A binder for this site on the acylphosphatase from a Spirochaetaceae bacterium has to satisfy a chemically mixed surface. Helical residues lie beside β-strands, and nonpolar side chains that are favorable to bury are interspersed with hydroxyl, amide and charged groups that need partners once water is displaced.

Target sequence: MDEKPVKAFTATVTGRVQGVGFRFSTQRKAKELGLSGFVQNRMDGAVRVVAEGNPEALSLLATWLSKGPPGAFVRNVHIENHQPHGSYNGFTVEF

Starting nanobody (VHH): EVQLVESGGGLVQPGGSLRLSCAASGRTFGIQTMGWFRQAPGKGRELVASINLRFGLTYYPDSVEGRFTISRDNAKRMVYLQMNSLRAEDTAVYYCAASRSPRLRTGYAYWGQGTQVTVSS

Predicted complex (target, then binder):
């Protein structure tokens, strides 16, 4: 069975990114790309995205996060690449 | 217009190492991904490493994973390929390539002229 290596990142998305449907749109995009993990609003106004899956899908998600849904204004996307946790089922919206 | 110039190829013994360099110049704005391909005589071009320049995400096929490492220096507009534990089957012309797409495996539109790597006793 030849599967792509599983990779992971944590992204911190800053800007006018809360209250604009960002989490729902991220969940939909991540599911479209076959990624697992979660998205949540942070108390400092940022959106945190943890994603796991093949590197191609991660590259596409990272690029999408730089624009976000209509109504968002993304100032920056900071990505920390790391080892996958391997415990996520699907892609969820978290508090 | 994007220009890519490879260097670092040569003759090396099996088990040895080489580091290839690729210098990008010209209108590099909008280049999102760079990669290394190789072509052995009588074979098609094969992707052996790629990197998302902004976020550092990398891809390697199974044939080179663990032996080859791609890296970038965005300030110098350079991409590198460290090749370790070289084998005779790694003998090929190696090409640097670039893309305006975030896809790691397809969409490469700009190509260097290639550098020969020969692994032989």
């Amino acid at each position: 069975m030849d599967e792509k290596p599983v990779k992971a990142f944590t992204a911190t998305v800053t800007g006018r990114v809360q209250g604009v449907g960002f989490r729902f749109s991220t969940q939909r995009k991540a599911k479209e790309l076959g990624l697992s993990g979660f998205v949540q609003n942070r108390m400092d106004g940022a959106v945190r995205v943890v994603a796991e899956g093949n590197p191609e899908a991660l590259s596409l998600l990272a690029t999408w996060l730089s624009k976000g849904p209509p109504g968002a204004f993304v100032r920056n996307v900071h990505i920390e690449n790391h080892q996958p946790h391997g415990s996520y089922n699907g892609f969820t919206v978290e508090f | 217009e994007v220009q890519l110039v490879e260097s670092g190829g040569g003759l090396v013994q099996p088990g040895g190492s080489l580091r290839l360099s690729c210098a990008a110049s010209g209108r590099t704005f909008g280049i999102q991904t760079m990669g290394w391909f190789r072509q052995a005589p009588g074979k098609g071009r094969e992707l052996v490493a790629s990197i998302n320049l902004r976020f550092g995400l990398t891809y390697y096929p199974d044939s080179v994973e663990g032996r080859f490492t791609i890296s970038r220096d965005n300030a110098k507009r350079m991409v590198y390929l460290q090749m370790n534990s070289l084998r005779a089957e790694d003998t090929a012309v190696y090409y640097c390539a670039a893309s305006r797409s975030p896809r790691l495996r397809t969409g490469y539109a700009y190509w260097g002229q290639g550098t020969q790597v020969t692994v032989s006793s």

All structures and outcomes here were computed, with each verdict resting on a modelled interface and none on an experiment. Residues are numbered sequentially along each chain, without an antibody numbering scheme.

The starting nanobody engaged the target through its CDR2 and CDR3 loops. Every mutation was in the binder, and each variant was made from, and compared with, the best design so far.

## Variant 1: positions 55 and 57

The first variant had leucine in place of Phe55 and isoleucine in place of Leu57, both in CDR2. Phe55 had packed against the target's Ala62, Val77 and Ile79, with a backbone hydrogen bond to Asn81, while Leu57 had touched the target's Phe9, Leu58 and Ser59. Predicted binding was greatly reduced, and no reliable pose emerged. Both replacements were hydrophobic, so shape may matter here as well as polarity.

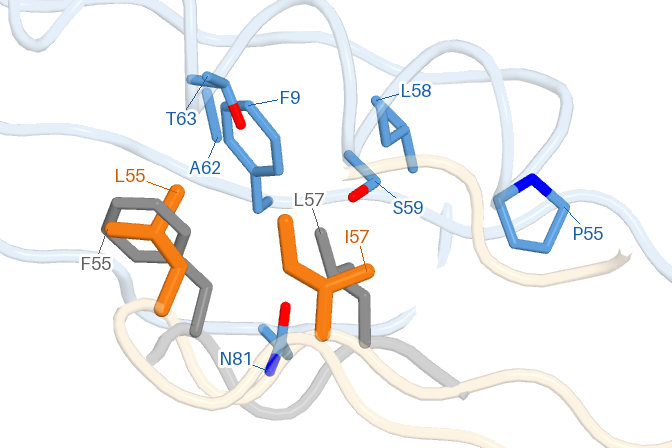
Leu55 and Ile57 near the target's Phe9, Leu58 and Ala62, with old side chains gray, new ones orange and target residues blue. Dashes in these pictures mark polar contacts in a single prediction; the description keeps to bonds found in a majority of the models.

## Variant 2: positions 55 and 102

Tryptophan in place of Phe55 was combined with asparagine in place of Pro102. This CDR3 proline had rested on the target's Leu60 and Thr63 and hydrogen-bonded to Ser59 through its backbone. The pair was predicted to destabilize the complex severely, leaving the binding mode uncertain. The indole may have been too large, or the loop may have needed proline's rigidity.

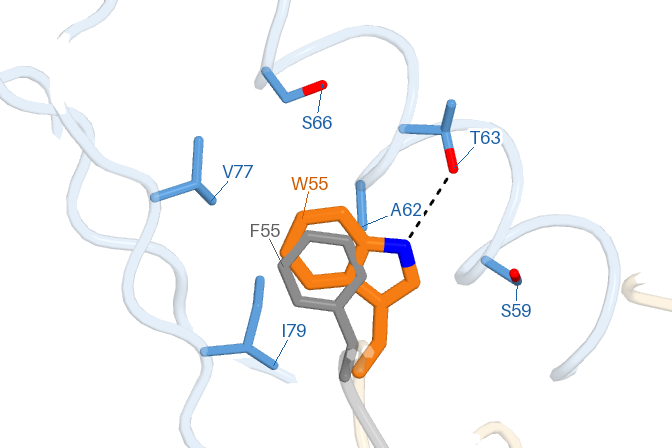
Tryptophan in place of Phe55, with the target's Ala62, Val77 and Ile79.

## Variant 3: positions 55 and 56

This variant carried histidine in place of Phe55 and valine in place of Gly56, which had only grazed the target's Asn81. It was predicted to weaken binding sharply and could not be placed with confidence. Histidine brings polarity to a nonpolar patch, and valine restricts backbone angles open to glycine; either could have been responsible.

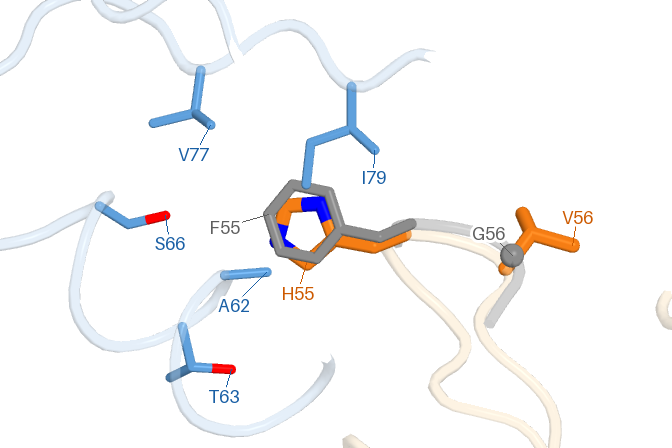
His55 and Val56, with the target's Ala62, Val77 and Ile79.

## Variant 4: positions 54 and 55

Serine in place of Arg54, which had hydrogen-bonded to the target's Ser66, accompanied isoleucine in place of Phe55. The mutations were expected to hurt badly, and no dependable interface was modelled. Serine probably lacked arginine's reach, and isoleucine could not offer a flat ring.

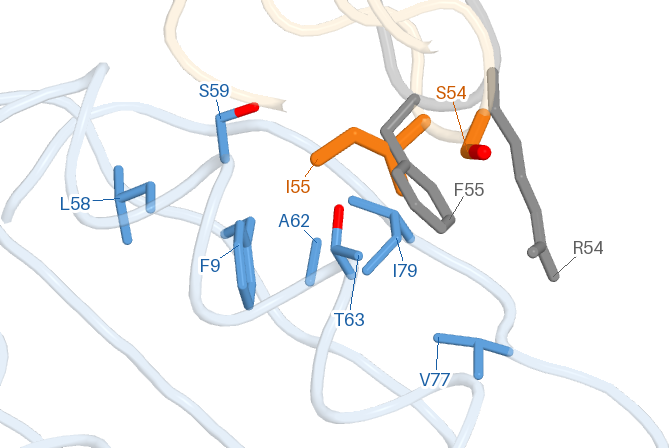
Ser54 and Ile55, with the target's Ala62, Val77 and Ile79.

## Variant 5: positions 55 and 105

Leucine in place of Phe55 returned, now with aspartate in place of Arg105. That CDR3 arginine had lain near the like-charged Lys4 of the target and made a backbone hydrogen bond to its Glu56. The combination was predicted to be very harmful, and its pose was unresolved. Any relief of repulsion with Lys4 may have been outweighed by losing the ring or by placing an acid near Glu56.

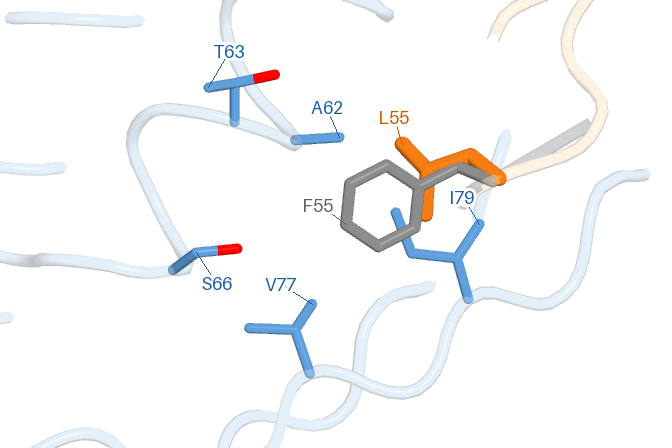
Leucine in place of Phe55, overlaid on the earlier pose beside the target's Ala62, Val77 and Ile79.

## Variant 6: positions 102 and 104

CDR3 received tyrosine in place of Pro102 and isoleucine in place of Leu104. The leucine had packed against the target's Pro55, Glu56 and Ser59, with a backbone hydrogen bond to Glu56. Predicted binding fell steeply, with no credible pose. Added bulk or altered branching may have disturbed a loop whose backbone lay close to the helix.

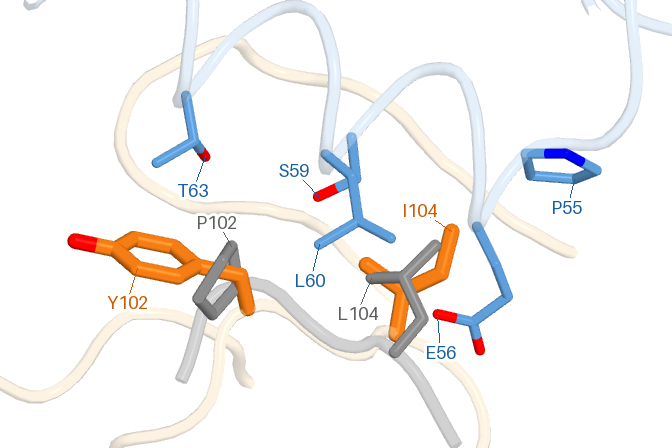
Tyr102 and Ile104, with the target's Pro55, Glu56, Ser59 and Leu60.

## Variant 7: positions 54 and 102

Glutamine in place of Arg54 and arginine in place of Pro102 changed the residues contacting the target's Ser66 and its Ser59, Leu60 and Thr63, respectively. The variant was predicted to destabilize the complex greatly, and its placement was unreliable. A long, charged side chain may be a poor substitute for compact proline, although glutamine could also have contributed.

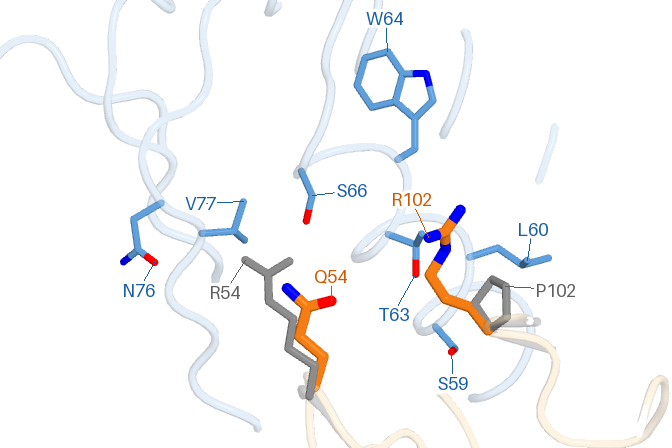
Gln54 and Arg102, overlaid on the earlier pose near the target's Leu60, Thr63 and Ser66.

## Variant 8: positions 52 and 59

CDR2 received leucine in place of Asn52, which had hydrogen-bonded to the target's Ser59, and tryptophan in place of Tyr59, which had made no stable contact. The pair was predicted to strengthen binding, and this became the best design so far.

Leu52 packed against the target's Ser59, and Trp59 against its Lys4 and Pro55. The binder's Tyr60 gained a backbone hydrogen bond to Lys4, and Arg105 no longer lay close to that lysine. Broader packing and less repulsion plausibly outweighed the lost hydrogen bond.

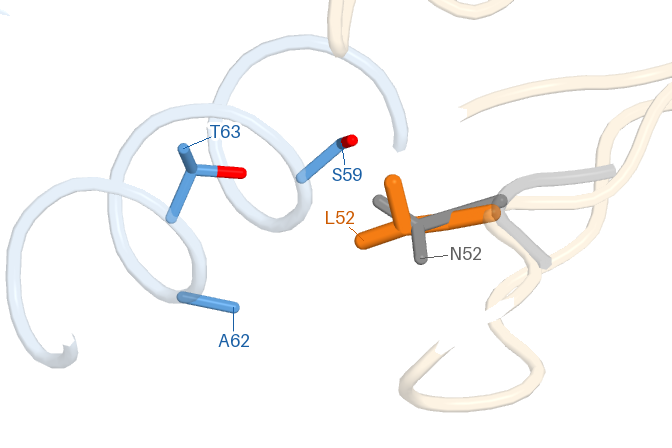
Leucine in place of Asn52, with the target's Ser59, Ala62 and Thr63.

## Variant 9: positions 52 and 55

Methionine in place of Leu52, the residue against the target's Ser59, was paired with tyrosine in place of Phe55. Predicted binding was much reduced, and no trustworthy pose was found. The added hydroxyl may have been unwelcome on the nonpolar patch, or flexible methionine may have packed less well.

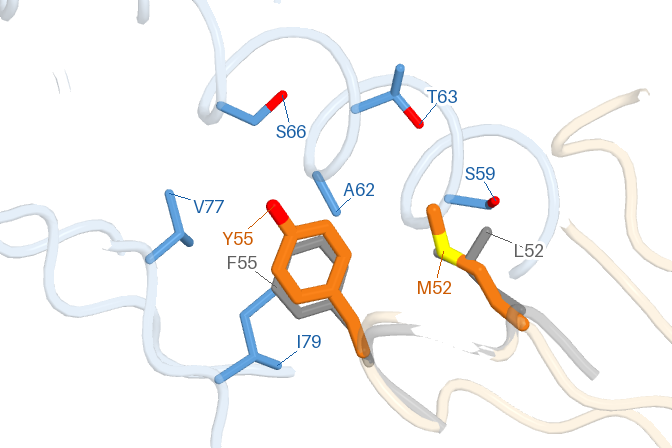
Met52 and Tyr55, with the target's Ser59, Ala62, Val77 and Ile79.

## Variant 10: positions 59 and 102

This variant had aspartate in place of Trp59, which had touched the target's Lys4 and Pro55, and arginine in place of Pro102. It was expected to hurt severely and gave no convincing complex. Both mutations exchanged a packing ring for a charge, which probably made burial more costly.

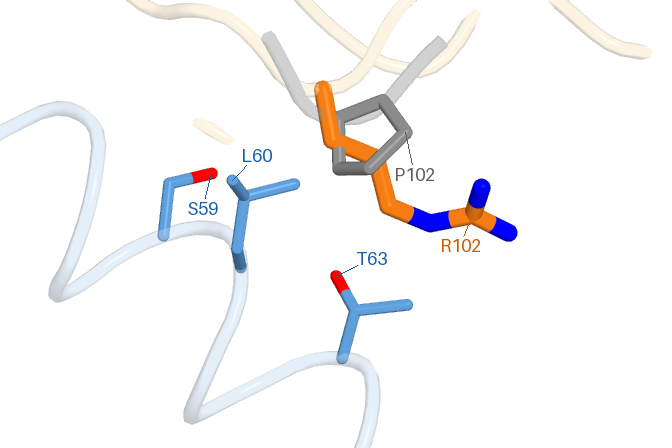
Arginine in place of Pro102, with the target's Ser59, Leu60 and Thr63.

## Variant 11: positions 55 and 57

Leucine in place of Phe55 and phenylalanine in place of Leu57 swapped two side chains. In the best design so far, Leu57 had touched the target's Phe9, Leu58, Ser59 and Asn81. The swap was predicted to weaken binding greatly.

The pose shifted. Leu55 kept the target's Ile79 and the backbone bond to Asn81 but left Ala62 and Val77 for Phe9, Leu58 and Ser59. Phe57 met the target's Lys7, Pro55, Leu58 and Asn81, while the binder's Trp59 and Tyr60 lost their contacts. The two hydrophobic sites apparently required different shapes.

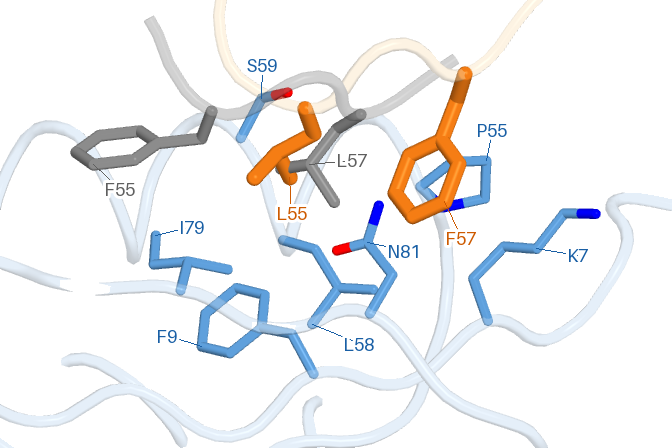
Leu55 and Phe57, with the target's Lys7, Phe9, Leu58 and Ile79.

## Variant 12: positions 52 and 56

Tyrosine in place of Leu52 and methionine in place of Gly56 enlarged the residues beside the target's Ser59 and Asn81, respectively. The mutations were predicted to be highly harmful, and the pose was indeterminate. Crowding or a distorted CDR2 loop was a possible cause.

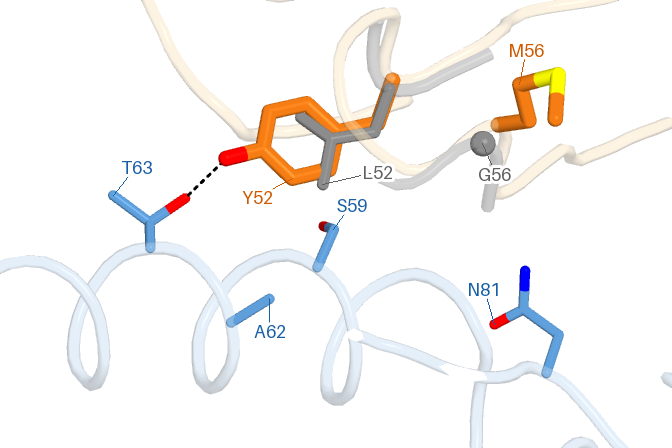
Tyr52 and Met56, with the target's Ser59, Thr63 and Asn81.

## Variant 13: positions 29 and 59

Serine in place of Phe29, a CDR1 residue with no persistent contact, came with tyrosine in place of Trp59, restoring the original residue near the target's Pro55. Predicted binding was essentially unchanged, and the best design so far was retained.

Ser29 made no steady contact either. Tyr59 still packed on the target's Pro55, but both the packing and Tyr60's hydrogen bond with its Lys4 disappeared. Those contacts therefore seemed dispensable, hinting that Leu52 mattered more in variant 8.

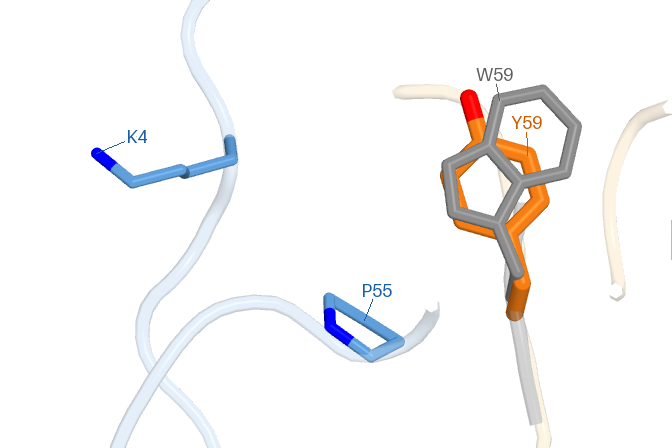
Tyrosine in place of Trp59, with the target's Lys4 and Pro55.

## Variant 14: positions 54 and 105

Lysine in place of Arg54 and valine in place of Arg105 replaced residues that had hydrogen-bonded to the target's Ser66 and Glu56, respectively. The pair was predicted to destabilize the complex.

Lys54 scarcely reached Ser66, whereas Val105 kept the backbone bond to Glu56 and added packing. The backbone bond to the target's Asn81 passed from Phe55 to Gly56, and Trp59 and Tyr60 released the target's Lys4. Positive charge alone may not substitute for arginine's hydrogen bonding at position 54.

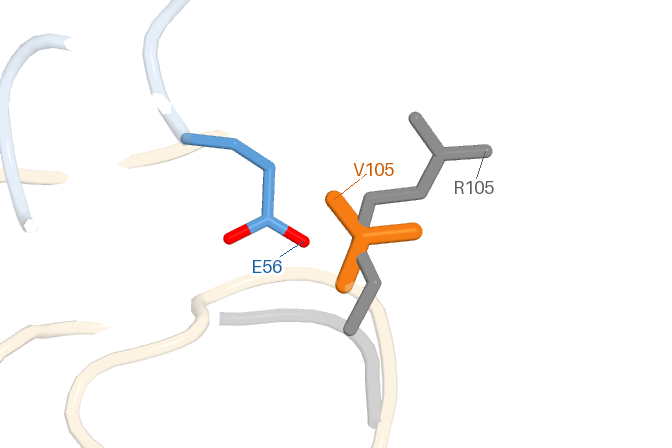
Valine in place of Arg105, with the target's Glu56.

## Variant 15: positions 55 and 59

Threonine in place of Phe55 and glutamine in place of Trp59 removed the rings against the target's Val77 and Pro55, respectively. Predicted binding dropped sharply, and no pose was well supported. Smaller polar side chains probably left these nonpolar surfaces poorly covered.

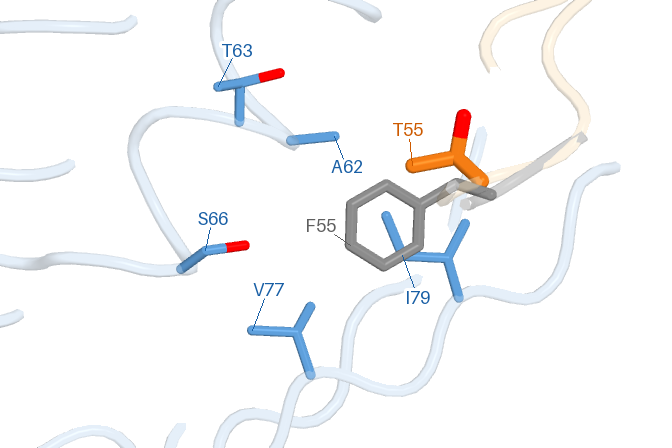
Threonine in place of Phe55, overlaid on the earlier pose beside the target's Ala62, Val77 and Ile79.

## Variant 16: positions 57 and 109

Isoleucine in place of Leu57, which had touched the target's Phe9, Leu58, Ser59 and Asn81, was joined by aspartate in place of Ala109, a CDR3 residue without steady contacts. Predicted binding was greatly improved, making this the best design so far.

Ile57 packed on the target's Phe9, Pro55 and Leu58, while Asp109 stayed clear of the target. Trp59 and Tyr60 lost the target's Lys4, and Arg105 lost its backbone bond to Glu56. Isoleucine may have fitted this nonpolar cluster better, though an indirect effect of Asp109 could not be excluded. The result also cast suspicion on Leu55 in variant 1.

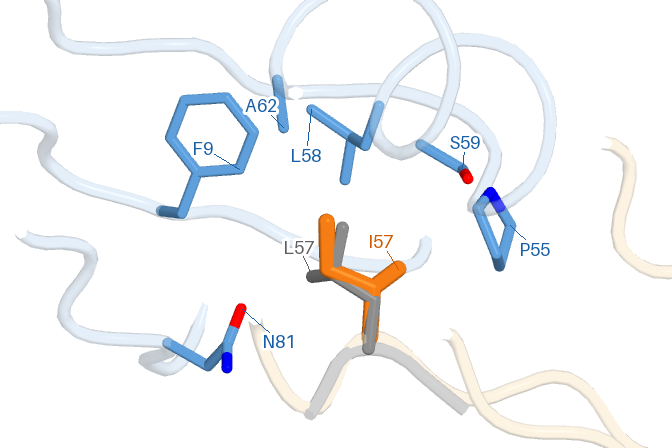
Isoleucine in place of Leu57, with the target's Phe9, Pro55 and Leu58.

## Variant 17: positions 58 and 103

Aspartate in place of Thr58, which had brushed the target's Lys7 and Pro55, was paired with phenylalanine in place of Arg103, which had packed on its Glu56. The mutations were predicted to be harmless but brought no clear gain and were not kept.

Asp58 formed a salt bridge with the target's Lys7, and Phe103 touched its Glu56 and Leu60. The cost of desolvating charges may have offset these additions.

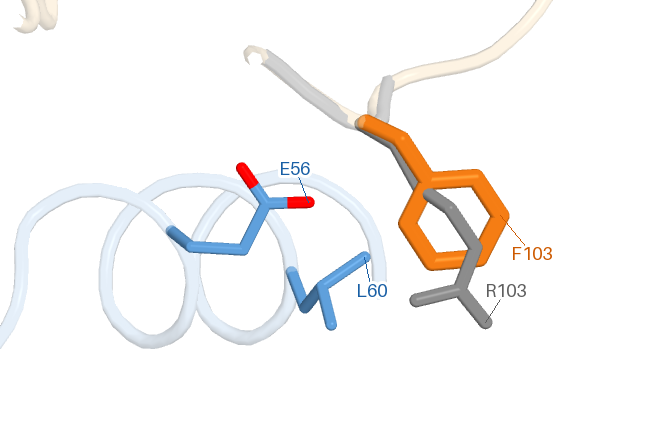
Phenylalanine in place of Arg103, with the target's Glu56 and Leu60.

## Variant 18: positions 32 and 57

This variant had isoleucine in place of Gln32, a CDR1 residue marginally touching the target's Thr63, and leucine in place of Ile57, which had contacted its Phe9, Pro55 and Leu58. It was predicted to weaken binding substantially.

Ile32 made no stable contact, Leu57 traded the target's Pro55 for Ser59, and Leu104 lost its backbone bond to the target's Glu56. Because Asp109 was still present, this supported a role for Ile57, although the mutation at position 32 may have shared the blame.

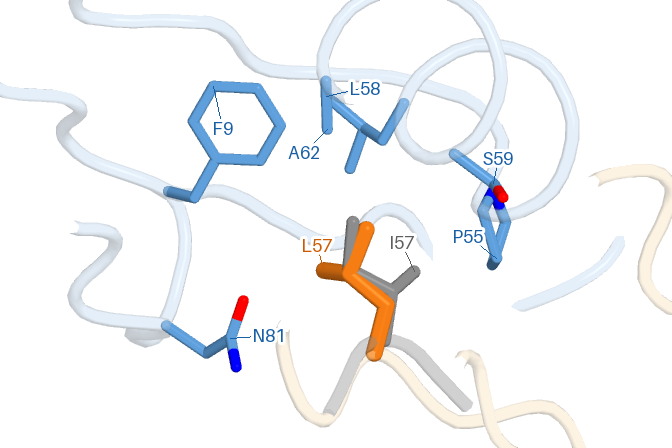
Leucine in place of Ile57, with the target's Phe9, Pro55, Leu58 and Ser59.

## Variant 19: positions 52 and 54

Tyrosine in place of Leu52 and leucine in place of Arg54 altered the partners of the target's Ser59 and Ser66, respectively. The pair was expected to hurt greatly.

Tyr52 still packed on Ser59 and added a hydrogen bond to the target's Thr63, and Arg105 regained its backbone bond to Glu56. Leu54, however, made no lasting contact. Losing the Ser66 bond may have outweighed these gains, though tyrosine's bulk remained another explanation.

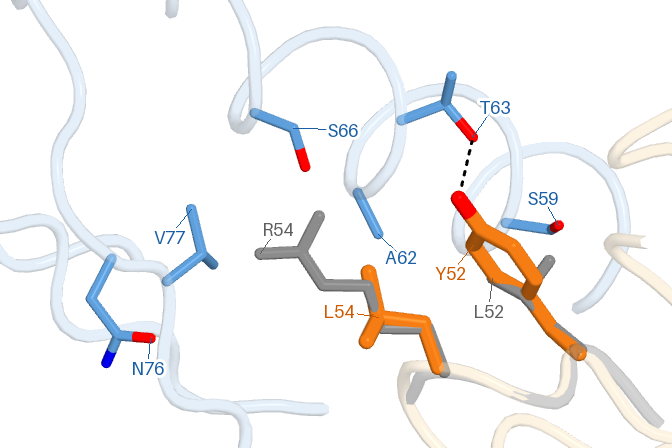
Tyr52 and Leu54, with the target's Ser59, Thr63 and Ser66.

## The resulting design

The best design overall was variant 16, which carried Leu52, Ile57, Trp59 and Asp109. Its interface was modelled with confidence, and its predicted binding was far better than that of the starting nanobody.

Final sequence: EVQLVESGGGLVQPGGSLRLSCAASGRTFGIQTMGWFRQAPGKGRELVASILLRFGITWYPDSVEGRFTISRDNAKRMVYLQMNSLRAEDTAVYYCAASRSPRLRTGYDYWGQGTQVTVSS

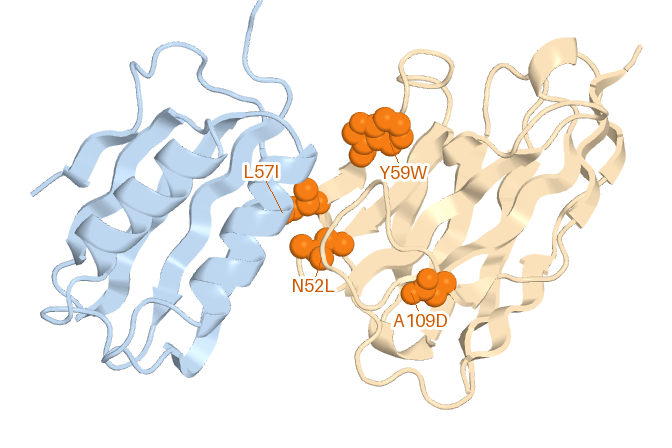
The final complex, with the target pale blue, the binder pale orange and side chains that differ from the start as orange spheres.

## What this target wants from a binder

The predictions favor a closely shaped, mostly hydrophobic CDR2: phenylalanine at position 55 against the target's Ala62, Val77 and Ile79, isoleucine at 57 against its Phe9, Pro55 and Leu58, and leucine at 52 against its Ser59. They also favor arginine at 54 to reach the target's Ser66, and either tryptophan or tyrosine at 59 over its Pro55.

In CDR3, they favor keeping Pro102 and Leu104, which combined packing with backbone hydrogen bonds to the target's Ser59 and Glu56. Positions 29, 58 and 103 appeared more tolerant, and an extra salt bridge did not guarantee better predicted binding.

The changes to avoid are replacing Phe55, Arg54 or Pro102, enlarging Gly56, and putting an aromatic ring at 52 or 57. Every variant with such a change had reduced predicted binding, although mutations always came in pairs, so each individual preference remains an inference.